# Substitutions in a minibinder against an AB hydrolase-1 domain-containing protein

The target was an AB hydrolase-1 domain-containing protein from the Terrabacteria group.

Target sequence: MIIGHSFGGLFAEKLLGQGLGAGAVAIDPAQIKGVLPLPLAQLRAGLPALGNPANLHRSVSLTTKEFRFGFGNAVTEEESDDLHERWSIPSPARPLFQAAAANFVMHSQAAVDTANTARGPLLLVSGTADHTVPDVVTRSTLKQYRDSTAVTELKQFEGRGHSLTIDGGWRDVAEAVLGWLKEKDLS

Starting binder: KIYIIIVLDDDDDDDDLDFLFDEAAKPFKDNDNDIPFILFRNGKLVSPEEAEEIVEEQHPFYKFIKDRL

Folding the sequences together gives this model.
């Protein structure tokens, strides 16, 4: 059983597509190769890293305001600033450049075997107000699995952003995940 | 087995998706039966014991799920 958020969600999809794990939950997952929508909010959320090509070889950290837009837009500014202080750390930008380029290369590192029919169940989770991985991006990821007969499902959290696992509403998300795992006999 | 993938600290400027994914896949290849939190710090996997301590102290979402599975 594999659970991940954002790039951890992408890795959960990749592992499950390789037949590893009994099932997976991918929460606000970074998009896979083949997902075409590129909403303006996602472009803006990615600008701190992608807006300077020199960042390809650097780690990037977000300002408080950048964090509010990309992660904390669906909570209070006070909660967003607390989360920023606790969670915003330097991270390499190269994975973001690779994800952004995925549809322009034949052998992308963001590619997932979405056609595997022998894999376990997959749950995709989105927040409908997510600016970093917008809901339309995750709904398009769901469509990439259309050629697999394995179980793939989507759970949306209305009015929630990219902070699903760390903000004050995290318990509702955790209970929904546990309920789904129980329903699929993965618990 | 439950595998929870957490990407925290990685200040190695040259790490890419292939490297990070290969590190995340290691516990599945090593047949470790402990509850593996896959946690990166400075481009390296932390020990399962250290990852569990970090989750217990800092990740109520993952702790809540782990405690009920």
């Amino acid at each position: 059983m594999i659970i991940g958020h954002s790039f951890g969600g992408l890795f959960a999809e990749k592992l499950l597509g390789q037949g590893l794990g009994a099932g997976a939950v991918a929460i606000d997952p970074a998009q896979i190769k083949g997902v075409l929508p590129l909403p303006l909010a996602q472009l803006r959320a990615g600008l701190p890293a992608l807006g300077n090509p020199a960042n390809l070889h650097r780690s990037v950290s977000l300002t408080t305001k950048e964090f509010r837009f990309g992660f904390g837009n669906a909570v209070t500014e006070e909660e967003s600033d607390d989360l920023h202080e606790r969670w915003s750390i330097p991270s390499p930008a190269r994975p973001l450049f690779q994800a952004a380029a995925a549809n322009f290369v034949m052998h992308s590192q963001a590619a997932v075997d979405t056609a595997n029919t022998a894999r376990g169940p997959l749950l995709l989770v989105s927040g409908t107000a997510d600016h970093t991985v917008p809901d339309v991006v995750t709904r398009s990821t769901l469509k990439q699995y259309r050629d697999s007969t394995a179980v793939t499902e989507l759970k949306q959290f209305e009015g929630r952003g990219h902070s699903l696992t760390i903000d004050g509403g995290w318990r509702d998300v955790a209970e929904a995940v546990l309920g789904w795992l129980k329903e699929k006999d993965l618990s | 087995k439950i595998y929870i993938i957490i990407v925290l600290d990685d200040d190695d400027d040259d790490d890419d998706l292939d490297f990070l994914f290969d590190e995340a896949a290691k516990p599945f290849k090593d047949n470790d039966n402990d509850i593996p939190f896959i946690l990166f710090r400075n481009g390296k996997l932390v020990s399962p014991e250290e990852a569990e301590e970090i989750v217990e102290e800092q990740h109520p979402f993952y702790k809540f799920i782990k405690d009920r599975l």

None of these binders was made or assayed; their structures and binding effects are all predictions.

## I2V+L8A

In the binder's first strand, I2 rested against target M1, while L8 had no lasting contact. The variant was predicted to leave binding unchanged, so the start remained the running best. V2 touched target M1 and I3, suggesting that a smaller branched side chain suited the strand equally well.

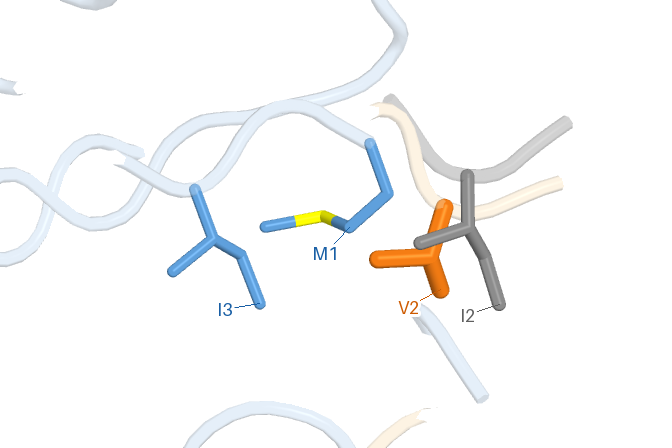
I2V beside target M1 and I3, with the old side chain gray, the new one orange and target residues blue. Each close-up shows one of several predicted models, with close polar atoms joined by dashes; only those that persist from model to model count as bonds in the text.

## F28M+R68K

Binder F28, in the first helix, lay against target I2, L15 and L20. R68, in the third helix, touched target L178 near the like-charged R171. Predicted binding held steady. Both replacements kept the nonpolar contacts, so methionine could apparently stand in for the ring.

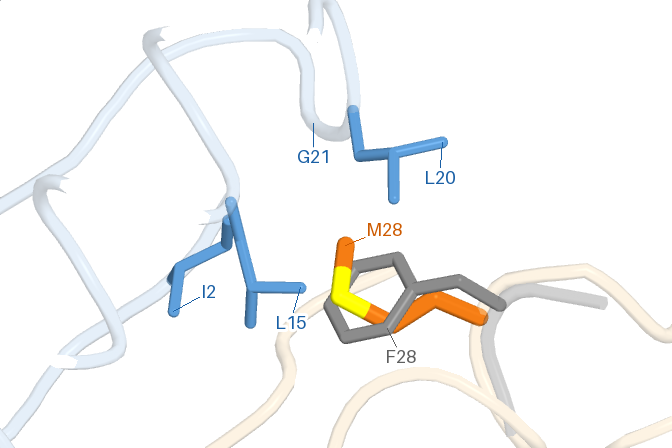
F28M among target I2, L15 and L20.

## F21I+H59D+F61Y

The binder's first-helix F21 touched target F11, K14, L15 and Q18, and loop residue H59 met target W87. Third-helix F61 nestled among target I27, T165, W170, V173 and A174.

These substitutions were predicted to diminish binding. I21 lost target L15 and Q18, while D59 and Y61 kept the old partners. Reduced packing, a charge against tryptophan, or a hydroxyl in a mostly nonpolar pocket could each have contributed.

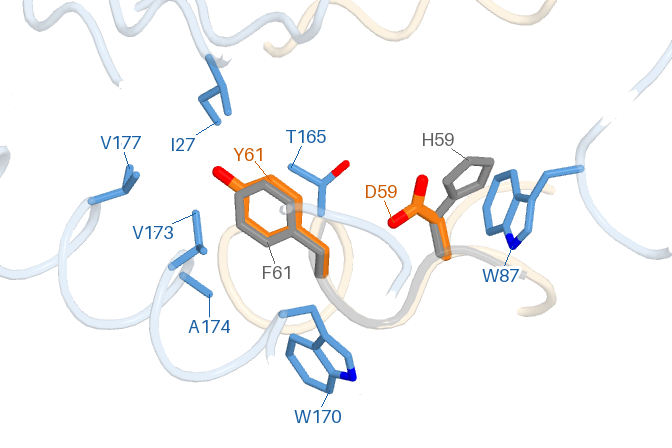
F61Y and H59D with target I27, W87, T165 and W170.

## Y3F+H59M

Binder Y3 formed backbone hydrogen bonds with target M1 and I3 and touched target I2; H59 leaned on target W87. This pair was predicted to boost binding and became the running best.

F3 kept the backbone bonds, M59 still met target W87, and binder D11 gained a backbone hydrogen bond to target S59. Both replacements were less polar and perhaps easier to bury, though neither was tried alone.

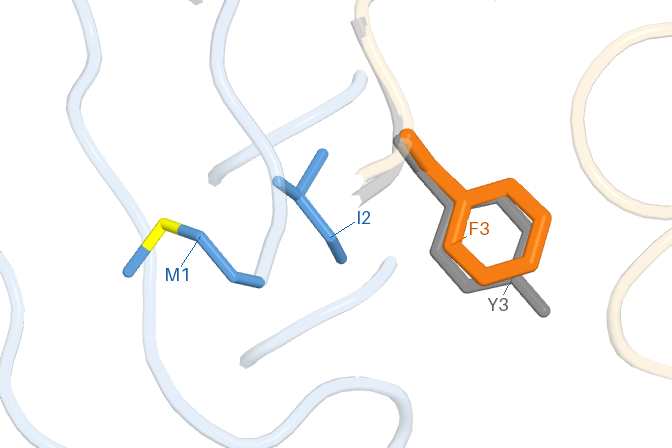
Y3F beside target M1 and I2.

## D11F+A24D+F61Y

The backbone of binder loop residue D11 bonded to target S59, first-helix A24 grazed target F11, and F61 occupied its pocket. The prediction was diminished binding.

The new loop phenylalanine touched target P92, D24 had no stable partner, and Y61 kept the pocket contacts. A second setback involving F61Y cast suspicion on its hydroxyl, but a charge near target F11 was another plausible cost.

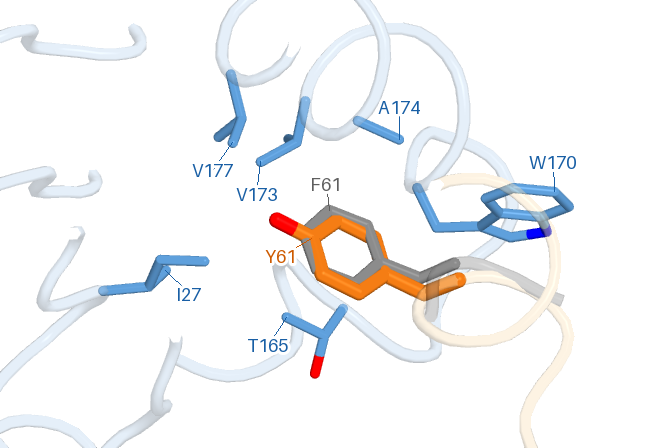
F61Y among target I27, T165, W170, V173 and A174.

## D12F+F64E

Binder loop residue D12 brushed target S59, while third-helix F64 spanned target W170, R171, A174, E175 and L178. No clear change in binding was predicted.

The F12 backbone bonded to target R94. E64 kept target W170 and formed a salt bridge with R171, but sat near the negative E175. New polar interactions may have offset the lost packing.

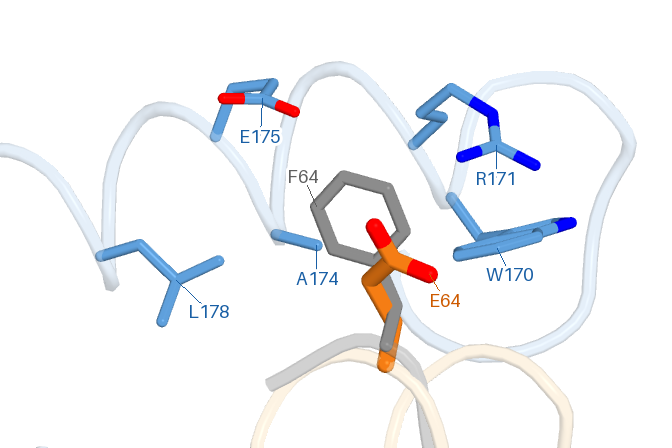
F64E with target W170, R171 and E175.

## K1R+D9G+D10S+A24I

Binder K1 paired its backbone with target M1. In the loop, D9 touched target S91, while D10 touched I89 and bonded to the P90 backbone. A24 scarcely reached target F11.

Together, the substitutions were predicted to boost binding and were carried forward. R1 and S10 preserved the backbone bonds, S10 added one to target S59, and G9 made only glancing contacts. I24 now packed against target F11. Better coverage of that ring, or less crowded negative charge in the binder's aspartate-rich loop, may have helped.

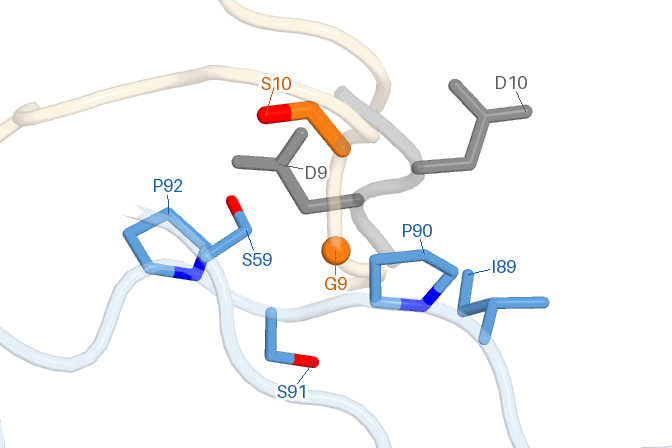
D10S and D9G near target S59, I89, P90 and S91.

## D12F+F28Y+F64E

Binder D12 skimmed target S59, F28 covered target I2, L15 and L20, and F64 lay along the target helix bearing W170. This combination was predicted to diminish binding.

F12 touched target P92, and E64 again traded packing for a salt bridge. Y28 lost target L15 and hydrogen-bonded to the G21 backbone. Because D12F+F64E had been neutral, a hydroxyl on this greasy patch was the likeliest cause, although the running best had changed in between.

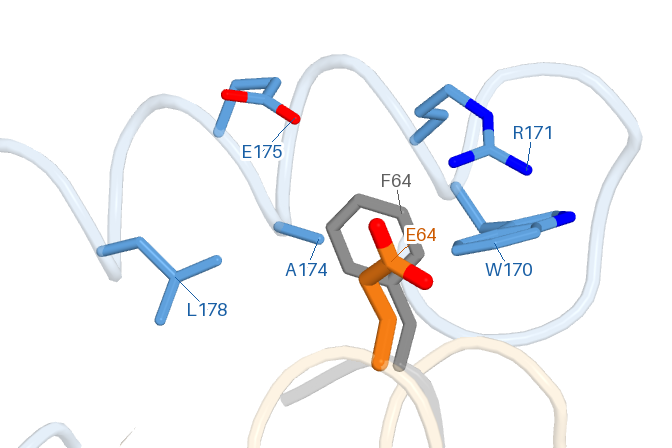
F64E beside target W170, R171, E175 and L178.

## D12F+L17I+L20M

Binder D12 lightly touched target S59. In the first helix, L17 contacted target F7, F11, P95, Q98 and Q109, and binder L20 met target F11 and P95. A predicted boost in binding made this variant the running best.

F12 reached target F7, M20 kept F11, and I17 had no persistent contact. Binder V7, L8 and I24 gained target F7, W87 and L15, respectively. Redistributed hydrophobic packing may have outweighed the loss at position 17. F12 had found different partners in earlier variants, so its value probably depended on its neighbors.

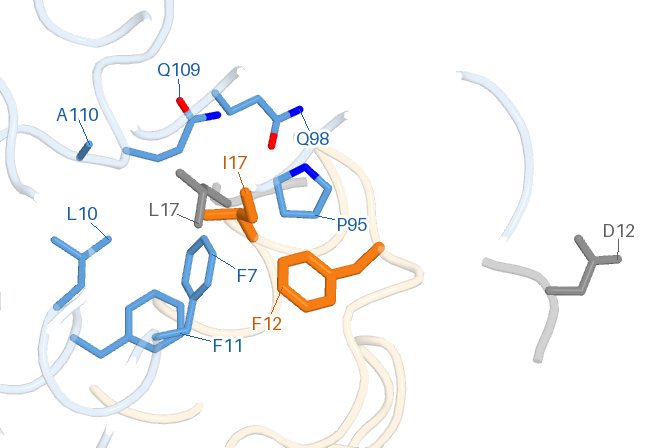
L17I and D12F with target F7, F11, P95 and Q98.

## F21W+L69M

Binder F21 touched target F11 and K14, and terminal L69 met target L178, L181 and S187. Binding was predicted to stay much the same. W21 added target L15, Q18 and Q109, while M69 exchanged L178 for M1. The broader contacts brought no evident benefit.

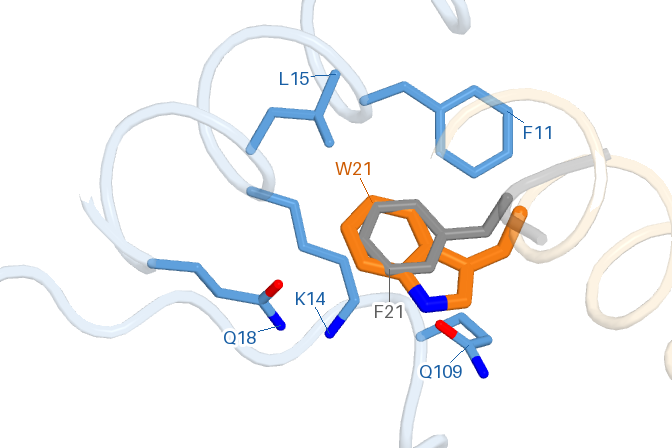
F21W with target F11, K14, L15, Q18 and Q109.

## I2V+D18E

Binder I2 grazed target M1, and first-helix D18 hydrogen-bonded to target Q109. The predicted effect on binding was neutral. V2 touched target M1 and I3, while E18 touched Q109 without the hydrogen bond, suggesting that bond was dispensable here.

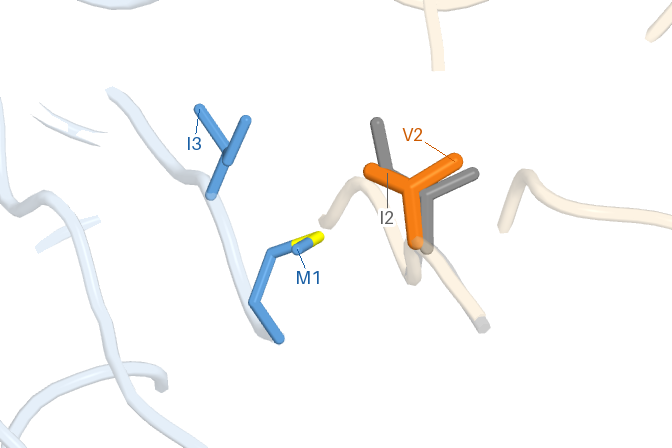
I2V next to target M1 and I3.

## D14L+D18N

Binder D14, in the first helix, lacked a regular partner, while D18 bonded to target Q109. Replacing both was predicted to diminish binding.

L14 touched target Q98, and N18 met Q109 without a hydrogen bond. E18 had lost that bond harmlessly, so the contacts did not explain the result. Removing negative charges near the helix's start, where they often stabilize it, may have mattered.

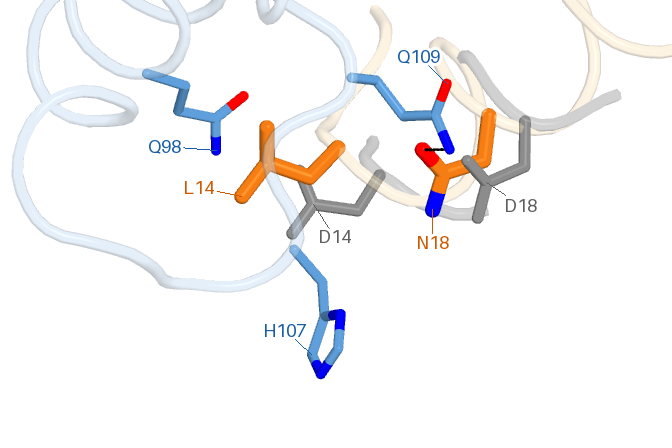
D14L and D18N near target Q98, H107 and Q109.

## F3L+F21I+P60W+I65M

Binder F3 paired with the target's first strand, and F21 touched target F11 and K14. In the third helix, P60 met target W170, and I65 met A174, V177 and L178. Predicted binding hardly moved. Every replacement kept these contacts, and I21 added target L15, suggesting tolerance for different hydrophobic shapes.

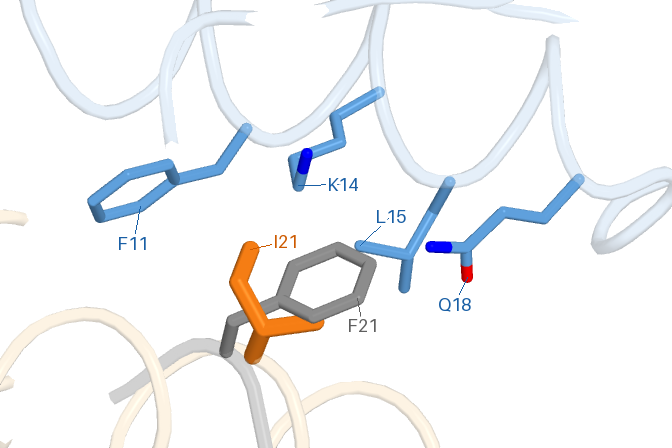
F21I with target F11, K14 and L15.

## S10I+F12Y+I17S

Binder S10 brushed target P90, F12 rested on target F7, and I17 had no stable partner. The variant was predicted to diminish binding.

The binder shifted on the target, with Y12 meeting target L56 and neither I10 nor S17 holding a contact. Losing the aromatic pairing with target F7 may have hurt, but any of the substitutions could have driven the shift.

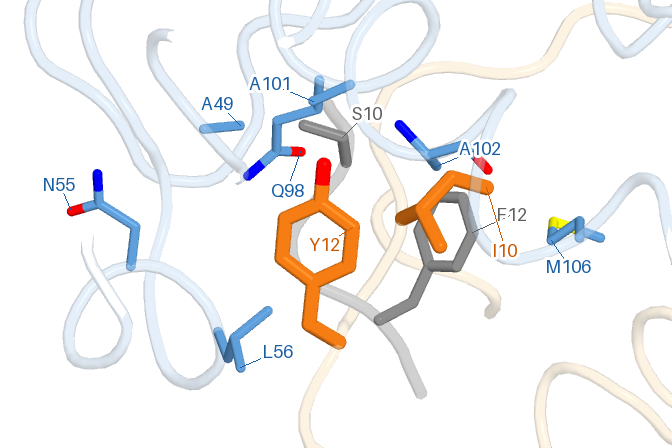
F12Y and S10I near target N55, L56 and Q98, with the old binder laid onto the new pose.

## I17L+D18S+K26D

In the binder's first helix, I17 and K26 made no lasting contacts, while D18 bonded to target Q109. Binding was predicted to remain about level. L17 touched target R94, S18 kept the hydrogen bond, and D26 stayed unengaged. Restoring leucine without apparent cost hinted that L17I had not driven the earlier gain.

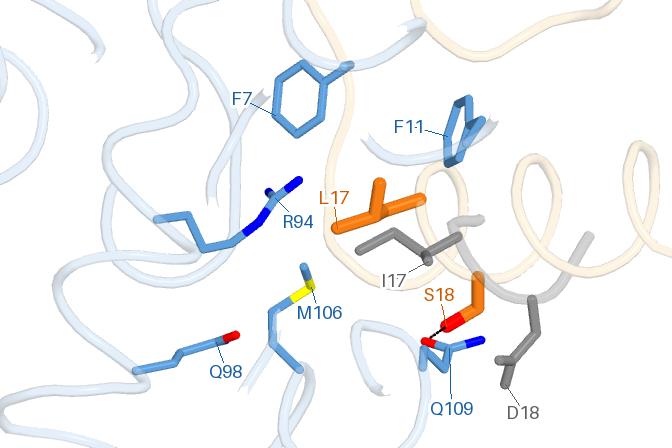
I17L and D18S with target R94, Q98 and Q109.

## The final design and what the predictions favored

The overall best carried K1R+Y3F+D9G+D10S+D12F+L17I+L20M+A24I+H59M. Together these were predicted to boost binding greatly over the start, with a confidently modelled interface.

Final binder: RIFIIIVLGSDFDDDDIDFMFDEIAKPFKDNDNDIPFILFRNGKLVSPEEAEEIVEEQMPFYKFIKDRL

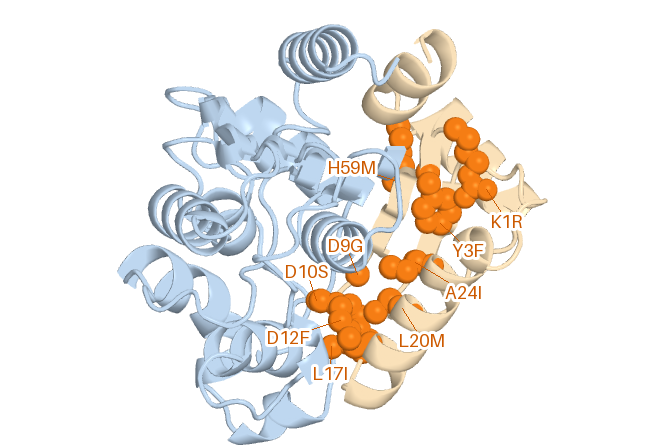
The final complex, with the target pale blue, the binder pale orange and side chains that differ from the start as orange spheres.

The predictions favored a paired strand flanked by hydrophobic packing. Binder positions 1, 3 and 5 bonded through their backbones to target M1 and I3. Nonpolar I5, V7, M20, F21 and I24 surrounded target F11, aromatic F12 met target F7, and L8 and M59 lay against target W87. Position 28 accepted phenylalanine or methionine against target I2, L15 and L20. Near the binder's end, F61 filled its pocket, while nonpolar P60, F64, I65 and L69 covered the target from W170 to L181.

The predictions argued against tyrosine at binder positions 12, 28 and 61, aspartate at 24 and 59, and removing the charges at 14 and 18 together. Each caution came from combined substitutions, so none was established alone. Overall, they favored keeping nonpolar side chains on the target's nonpolar patches, where extra bulk did not necessarily help.